User: This site on the arsenic resistance regulator ArsR1 from Clostridia mixes greasy helical side chains with charged and polar ones. How can an antibody Fv cover the former while satisfying the latter?

Target: MDRLQELFKILADETRLRILLLLYRKELCVCEISNILQVSQPKVSRHLAKLRDLGYVRDERQGQWIFYHLRIDNQLSKEILEKIISHIQEYPAALKDLERLSEMEKNKRLCERKNL

Starting Fv: VH: EVQLLESGGGLVQPGGSLRLSCAASGFTFSSYEMSWVRQAPGKGLEWVSSISDSGSTTYYADSVKGRFTISRDNSKNTLYLQMNSLRAEDTAVYYCARINLTSSSSTYPLDVWGQGTTVTVSS VL: QAVLTQPASLSASPGASASLTCTLRSGFNIFVFILYWYQQKPGSPPQYLLRYYSDLLKQQGSGVPSRFSGSKDASANAGILLISGLQSEDEADYYCMINYKGILVFGGGTKLTVL

Predicted complex (target, then binder):
């Protein structure tokens, strides 16, 4: 019951939900997430720290950048988030975030990654 | 074991009506959304209509809106398609298909298809 | 309106690989869609193969061999079905599909011939 309640508390915050949805598409650094969401880097960092402490994301250093990626080991949590993704067309704010990520990829505005 | 069986196809004149049925077995029919997909002779797949598990929400392709009505009877495990004002371009094999809600994923493939029933609209 | 375009036909040799493309109309972005793939053999109904959103969200259909896989090409705004180690039984029509706000959109289909 505690793990289930934890999941809903995490998803209830708009910024954390948007971060999780972006990370389903691609691993990202703080500056990239901040740019896409139009949210300050300190605020993004605080949300990522909470997600990391609860075991929803992991960080990995690649050169001078720290990249965050999803690490969800609970099957119910994965299924709930996947369900949200399957309905993403109904949520304009989330679509706009994903379109911004896509534009940054096309224009090579992402932070340098290993195996470049 | 999981089966969908369409019936009710046939030859009909333009402007006529026909009702297709799809009998479901081997799964809890009332828990699944359902679709009709058609295929004209020698052509590709065209989605026709979908209906929610309760029947409360329906969706239609623009080509059939106002002429076709999807419905279901969960007590009889049966999906229906009422086709009115039929046209030559409605000539096709009509498939009943299940939208999967019980996979380990929460996304919606058409995972089970029936054999199809043939509708021919010809003068 | 969302439109998926597939080449009408493709040929490849047994044991080779085939890449089947599914291009989404300009004005829509393939990245925001879950892309579904179906196989249809002559005289039979279609069968679900797999779906692909990203490497973190993909699913193989029941009983579908691992030599079938999905991907996306952002520069072409397209999804790709890769079939490696082609076998004669892979000769079929292949359809891609997306779900746009409850409306299902199929591509026109690609006939794969294995020679």
């Amino acid at each position: 019951m505690d793990r289930l309640q934890e999941l809903f508390k995490i998803l209830a915050d708009e910024t954390r939900l948007r971060i999780l949805l972006l990370l389903y598409r691609k691993e990202l650094c703080v500056c990239e997430i901040s740019n896409i969401l139009q949210v300050s880097q300190p605020k993004v960092s605080r949300h990522l720290a909470k997600l990391r402490d609860l075991g929803y994301v992991r960080d990995e250093r690649q050169g001078q950048w720290i990249f965050y990626h999803l690490r969800i080991d609970n099957q119910l949590s994965k299924e709930i988030l996947e369900k949200i993704i399957s309905h993403i067309q109904e949520y304009p704010a989330a679509l706009k975030d994903l379109e911004r990520l896509s534009e940054m990829e096309k224009n090579k505005r992402l932070c340098e990654r290993k195996n470049l | 074991e999981v089966q969908l069986l369409e019936s009710g196809g046939g030859l009909v004149q333009p402007g006529g009506s026909l009702r297709l049925s799809c009998a479901a077995s081997g799964f809890t029919f009332s828990s699944y959304e359902m679709s009709w997909v058609r295929q004209a002779p020698g052509k590709g797949l065209e989605w026709v209509s979908s209906i929610s598990d309760s029947g409360s929400t329906t969706y239609y392709a623009d080509s059939v809106k106002g002429r076709f009505t999807i419905s279901r009877d969960n007590s009889k495990n049966t999906l229906y398609l009422q086709m009115n004002s039929l046209r030559a371009e409605d000539t096709a094999v009509y498939y009943c298909a299940r939208i999967n809600l019980t996979s380990s994923s929460s996304t919606y493939p058409l995972d089970v298809w029936g054999q199809g029933t043939t509708v021919t609209v010809s003068s | 309106q969302a439109v998926l375009t597939q080449p009408a036909s493709l040929s490849a040799s047994p044991g080779a690989s085939a890449s089947l493309t599914c291009t989404l109309r300009s004005g829509f972005n393939i990245f925001v869609f879950i892309l579904y793939w179906y196989q249809q053999k002559p005289g039979s109904p279609p069968q679900y193969l797999l779906r692909y959103y990203s490497d973190l969200l993909k699913q193989q259909g029941s009983g579908v061999p691992s030599r079938f896989s999905g991907s996306k090409d952002a520069s072409a705004n397209a999804g790709i079905l890769l079939i490696s180690g082609l076998q004669s039984e892979d000769e079929a029509d292949y359809y891609c599909m997306i779900n746009y706000k409850g409306i299902l959109v199929f591509g026109g289909g690609t006939k794969l011939t294995v020679l």

Model: Comparing variants with the baseline, the best design so far, offers clues. All structures and binding effects here are computed, so they are plausible estimates rather than measurements. H: and L: mark the binder's heavy and light chains, target residues have no prefix, and numbering is sequential along each chain.

User: L:Phe33 in CDR-L1 rests on Gln89, and L:Leu57 in CDR-L2 on Tyr24, Glu82 and Ile85. Does L:Phe33Gln + L:Leu57Val weaken or strengthen the grip?

Model: It greatly weakens the predicted grip, leaving no reliable pose. Both mutations remove nonpolar surface, a possible cause, but their effects cannot be separated.

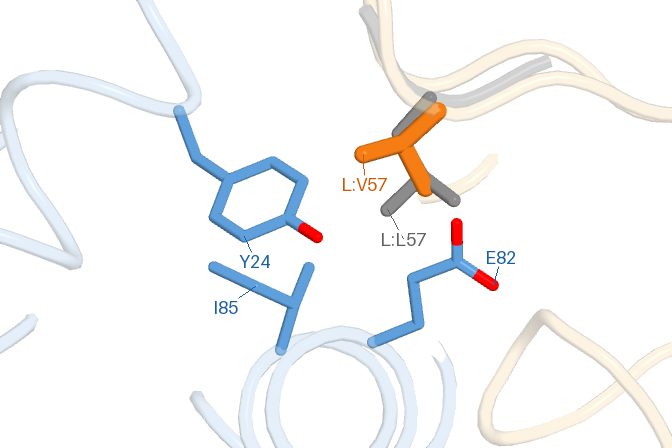
L:Leu57Val overlaid on the baseline pose, with the old side chain gray, the new one orange, and target residues Tyr24, Glu82 and Ile85 blue. The close-ups each come from a single predicted structure, whose polar contacts are dashed; the text counts only contacts that most of the models share.

User: L:Phe31 in CDR-L1 lies against Arg25. Does L:Phe31Asp + L:Leu57Phe, which also replaces that same leucine, make a better binder?

Model: Yes, it is predicted to, and it becomes the baseline. L:Asp31 forms a salt bridge with Arg25 and a hydrogen bond with Ser102, while L:Phe57 keeps the leucine's partners. Charge pairing, broader packing or both may outweigh the aspartate's closeness to negative Glu105 and the loss of H:Ser106's contacts with Glu79 and Lys83.

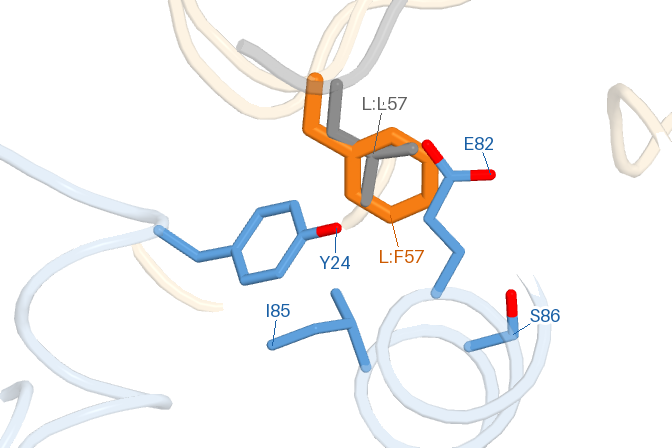
L:Leu57Phe with Tyr24, Glu82, Ile85 and Ser86.

User: H:Ser105 in CDR-H3 grazes Glu82, L:Asp31 pairs with Arg25, L:Phe33 meets Gln89, and L:Tyr53 in CDR-L2 touches Arg25 and Ile85. Does H:Ser105Thr + L:Asp31Tyr + L:Phe33Gln + L:Tyr53Trp improve on the baseline?

Model: No, predicted binding is on a par, so the baseline stays. H:Thr105 meets Glu79, L:Tyr31 hydrogen-bonds to Glu105, L:Gln33 does so to Gln89, and L:Trp53 also reaches Tyr24, Ile88 and Leu98. These gains may be offset by losing the salt bridge and L:Val32's backbone hydrogen bond to Gln89.

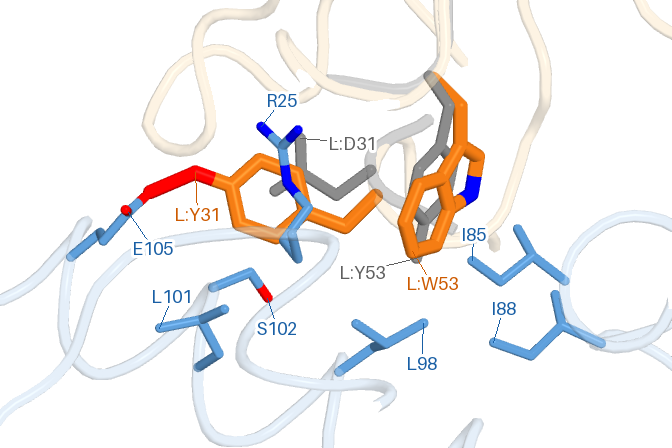
L:Asp31Tyr + L:Tyr53Trp with Arg25, Ile85, Ile88, Leu98 and Glu105.

User: L:Leu56 in CDR-L2 leans on Tyr24. What affinity change is expected for L:Leu56Met?

Model: An increase is expected, and the mutation is kept. Methionine touches the same tyrosine, so the contacts alone do not explain it. Its flexible, unbranched chain may fit the ring more closely.

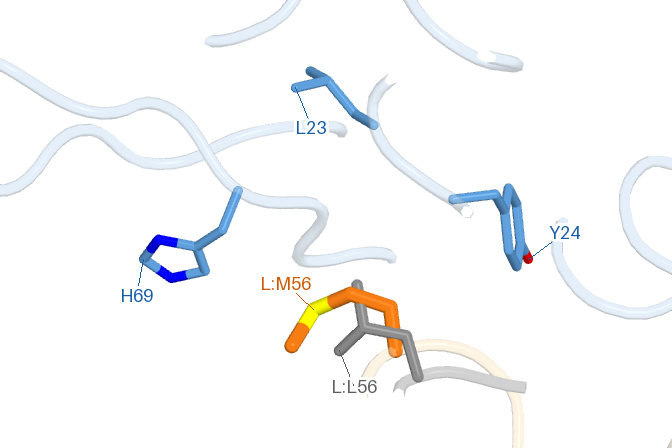
L:Leu56Met with Leu23, Tyr24 and His69.

User: L:Phe33 covers Gln89. Is L:Phe33Val predicted to be the better binder?

Model: No, it is predicted worse. Valine hardly reaches Gln89, and L:Asn29 loses its hydrogen bond to Ser102. The short side chain probably cannot replace the ring's broad face.

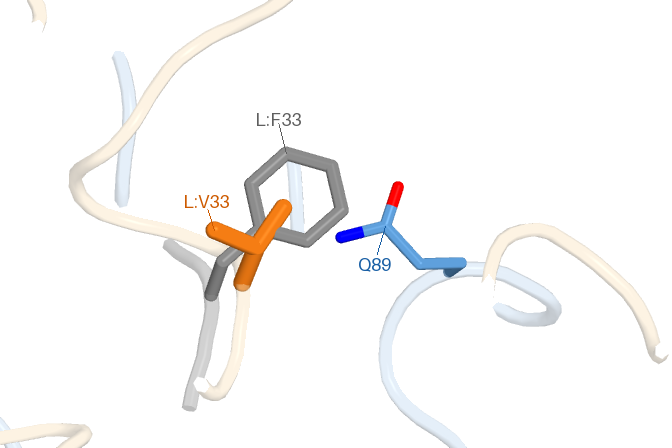
L:Phe33Val with Gln89.

User: L:Tyr53 now sits among Tyr24, Arg25 and Ile85. Does L:Tyr53Ile loosen or tighten the grip?

Model: It loosens the modelled grip. The binder shifts, with isoleucine against Tyr24 and Glu82. CDR-L1 gains other contacts but loses its hydrogen bonds to Ser102, suggesting that a branched side chain seats the light chain differently from a flat ring.

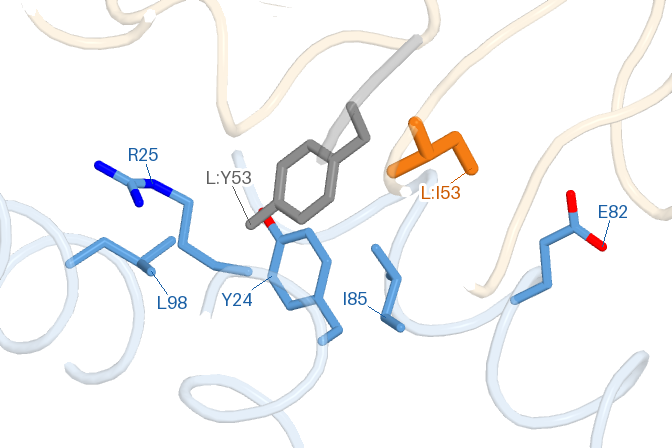
L:Tyr53Ile with Tyr24, Arg25, Glu82, Ile85 and Leu98.

User: Does L:Tyr53Asp, replacing the same ring beside Arg25, make a better binder?

Model: No, a far worse one in the prediction, with no dependable pose. Despite the nearby arginine, burying a carboxylate beside Tyr24 and Ile85 probably costs too much.

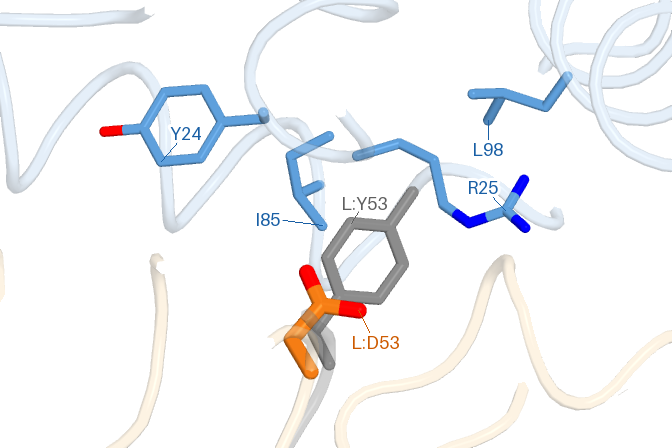
L:Tyr53Asp overlaid on the baseline pose, with Tyr24, Arg25, Ile85 and Leu98.

User: In CDR-H3, H:Thr102 has no lasting contact, H:Ser103 brushes Glu79, and H:Ser104 meets Gln75 and Glu79. L:Met56 lies on Tyr24. Does H:Thr102Val + H:Ser103Pro + H:Ser104Thr + L:Met56Leu improve binding over the baseline?

Model: No, computed binding declines. H:Val102 finds no steady partner, H:Pro103 and H:Thr104 only skim Glu79, and L:Leu56 touches Tyr24 and Leu70. Undoing the favorable methionine likely contributes, and looser heavy-chain packing may too.

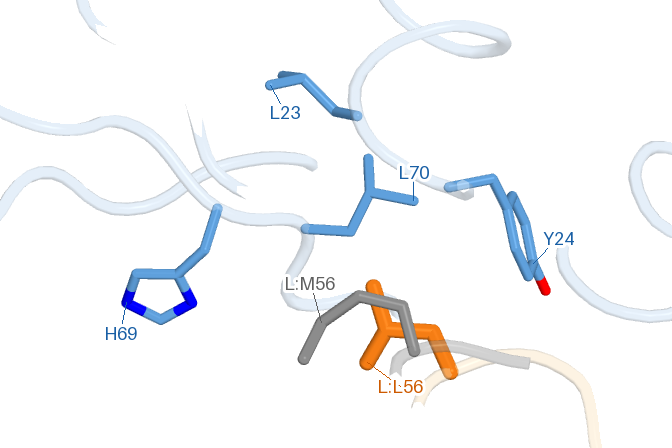
L:Met56Leu with Leu23, Tyr24, His69 and Leu70.

User: Back at the ring on Gln89, what is the expected affinity change for L:Phe33Asp?

Model: A large predicted decrease, with no trustworthy placement of the binder. Aspartate presumably gives up the ring's packing and adds a charge that is costly to pull out of water.

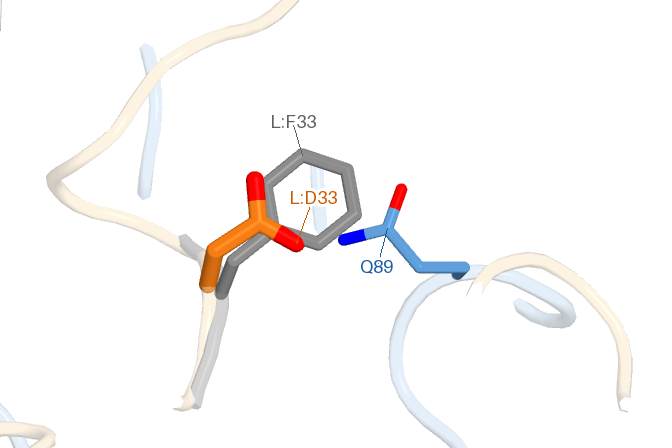
L:Phe33Asp overlaid on the baseline pose, with Gln89.

User: H:Thr102 lacks a steady partner, L:Asn29 bonds to Ser102, and L:Tyr53 and L:Phe57 share Tyr24 and Ile85. Is H:Thr102Lys + L:Asn29Leu + L:Tyr53Phe + L:Phe57His predicted to bind better?

Model: No, it is predicted far worse, and no convincing pose emerges. Leucine cannot make the asparagine's hydrogen bond, and histidine brings polarity to a greasy patch, but no single mutation can be blamed.

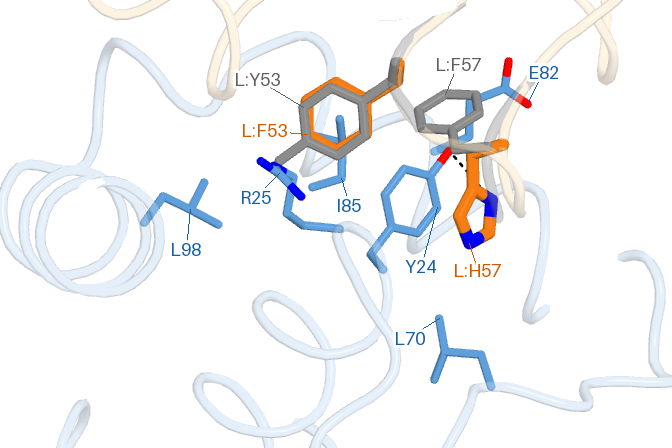
L:Tyr53Phe + L:Phe57His with Tyr24, Arg25, Glu82, Ile85 and Leu98.

User: L:Lys101 in CDR-L3 lies against Gln89. Does L:Lys101His weaken or strengthen the grip?

Model: It weakens the predicted grip. Histidine still touches Gln89, so the contacts leave this unexplained. Losing a positive charge near Glu90 is one possibility.

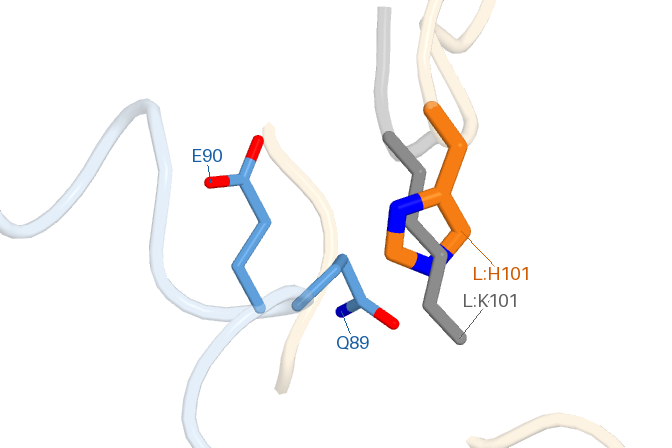
L:Lys101His with Gln89 and Glu90.

User: L:Ser54 in CDR-L2 hydrogen-bonds to Tyr24's backbone and touches Arg25. Does L:Ser54Asp make a better binder?

Model: No, it is modelled as far worse, without a credible pose. If the serine donates its hydrogen bond to a backbone carbonyl, aspartate would lose that bond and repel the oxygen.

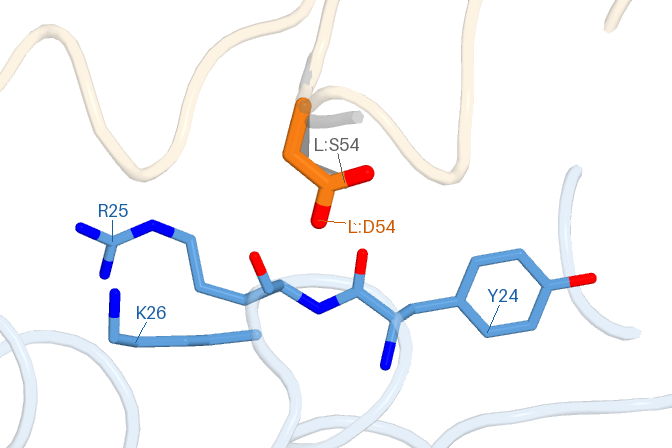
L:Ser54Asp overlaid on the baseline pose, with Tyr24, Arg25 and Lys26.

User: L:Tyr53 still contacts Tyr24, Arg25 and Ile85. Does L:Tyr53Phe alone improve on the baseline?

Model: Yes, predicted binding improves, and this becomes the baseline. Phenylalanine keeps those partners and adds Leu98, while L:Val32 gains Glu99. Dropping the hydroxyl probably lets the ring settle against nonpolar neighbors. This also suggests that the earlier combination containing it suffers from its other mutations.

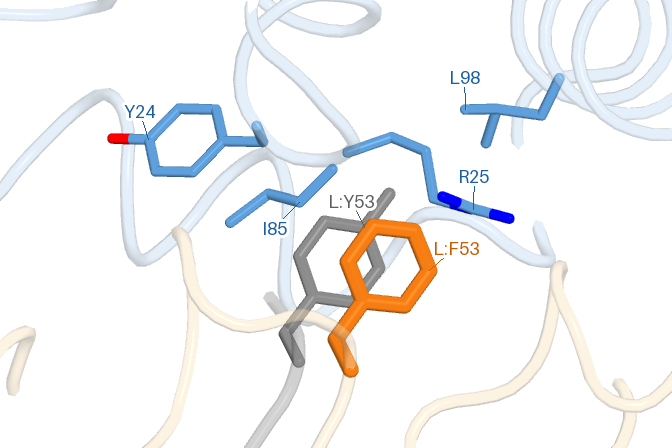
L:Tyr53Phe with Tyr24, Arg25, Ile85 and Leu98.

User: L:Phe53 and L:Phe57 both press on Tyr24 and Ile85. What affinity change is expected for L:Phe53Ile + L:Phe57His?

Model: A large decrease is expected. L:Ile53 keeps Tyr24 and Arg25, L:His57 hydrogen-bonds to Tyr24, and L:Arg51 pairs with Glu82. However, both mutated residues leave Ile85, and L:Asp31's salt bridge and L:Ser54's hydrogen bond disappear. The new polar contacts apparently cannot replace the arrangement the rings support.

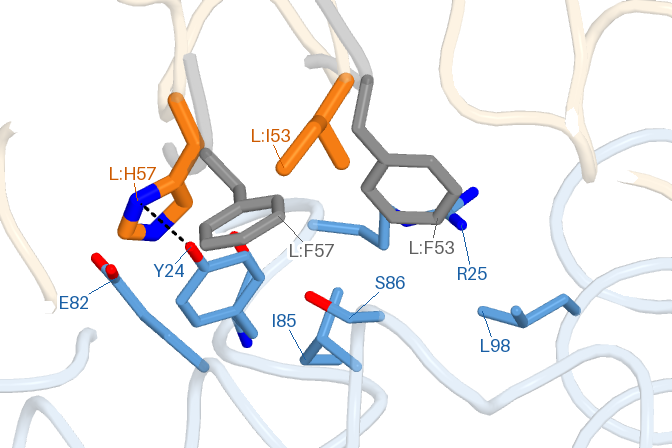
L:Phe53Ile + L:Phe57His with Tyr24, Arg25, Glu82, Ile85 and Leu98.

User: H:Ser104 now grazes Glu82, framework residue L:Arg51 brushes Ser86, L:Phe33 covers Gln89, and L:Ser54 bonds to Tyr24. Is H:Ser104Asn + L:Phe33Met + L:Arg51Asn + L:Ser54Arg predicted to be the better binder?

Model: No, it is predicted far worse, with no reliable pose. A bulky positive residue beside Arg25 is a plausible cause, as is losing the ring on Gln89, but neither is isolated here.

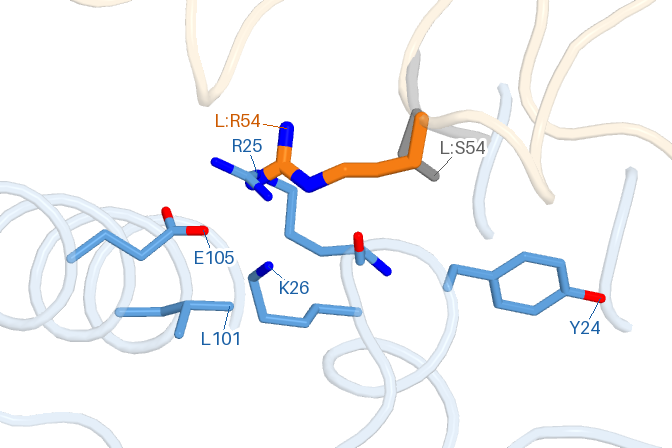
L:Ser54Arg overlaid on the baseline pose, with Tyr24, Arg25, Lys26, Leu101 and Glu105.

User: H:Ser103 skims Lys83, and L:Val32 in CDR-L1 touches Leu95, Leu98 and Glu99. In CDR-L3, L:Asn99 and L:Tyr100 hardly reach Gln89. Does H:Ser103Ala + L:Val32Ile + L:Asn99Leu + L:Tyr100Gln loosen or tighten the grip?

Model: It tightens the predicted grip, and all four mutations are kept. H:Ala103 rests on Glu79, while L:Ile32 retains valine's partners and its backbone bond to Gln89. L:Leu99 stays marginal, and L:Gln100 has no lasting contact. Isoleucine may fill the space by the target's leucines better, though the credit cannot be assigned.

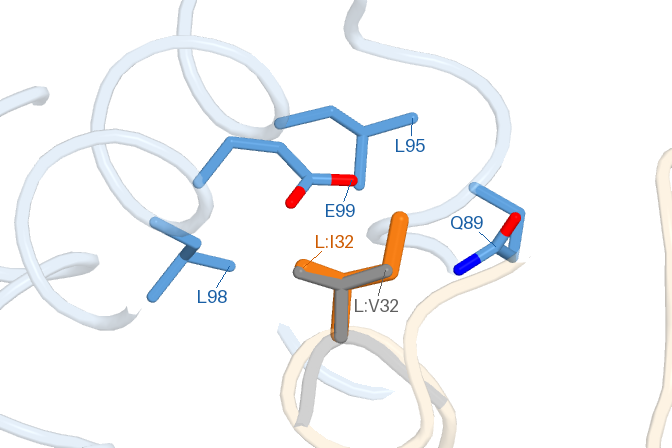
L:Val32Ile with Gln89, Leu95, Leu98 and Glu99.

User: Which design is best overall, and what does this target want?

Model: The best is that latest baseline: VH: EVQLLESGGGLVQPGGSLRLSCAASGFTFSSYEMSWVRQAPGKGLEWVSSISDSGSTTYYADSVKGRFTISRDNSKNTLYLQMNSLRAEDTAVYYCARINLTASSSTYPLDVWGQGTTVTVSS VL: QAVLTQPASLSASPGASASLTCTLRSGFNIDIFILYWYQQKPGSPPQYLLRYFSDMFKQQGSGVPSRFSGSKDASANAGILLISGLQSEDEADYYCMILQKGILVFGGGTKLTVL

It carries H:Ser103Ala + L:Phe31Asp + L:Val32Ile + L:Tyr53Phe + L:Leu56Met + L:Leu57Phe + L:Asn99Leu + L:Tyr100Gln. It is predicted to bind far better than the start, with a confidently modelled interface.

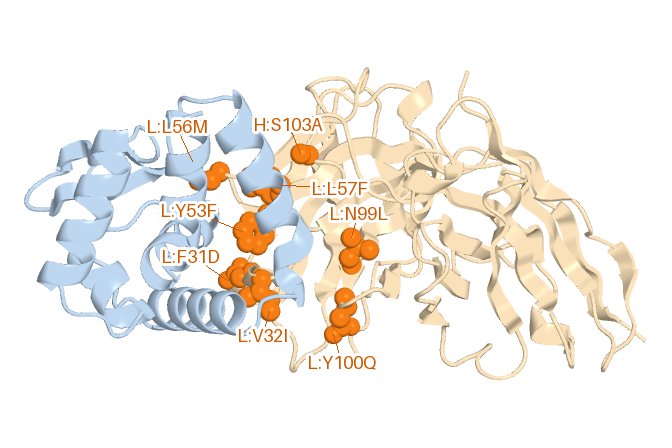
The final complex, with the target pale blue, the binder pale orange, and side chains that differ from the start as orange spheres.

The predictions favor an interface carried by CDR-L1 and CDR-L2, with CDR-H3 adding contacts at Glu79, Lys83 and His87. For packing, they favor phenylalanine at L:53 against Tyr24, Ile85 and Leu98, flexible methionine at L:56 against Tyr24 and Leu70, and a ring at L:33 over Gln89. Phenylalanine at L:57 and isoleucine at L:32 also fit, though each arrives with other mutations.

Around that core, they favor small polar partners: serine at L:54 for Tyr24's backbone and, less certainly, aspartate at L:31 for Arg25 and asparagine at L:29 for Glu99 and Ser102. Lysine is preferred to histidine at L:101.

They disfavor swapping the rings at L:33 or L:53 for branched aliphatic side chains, and placing aspartate at L:33, L:53 or L:54. Histidine at L:57 and arginine at L:54 are suspect from combinations only. Being near Arg25 is not enough to make a position suit a negative charge.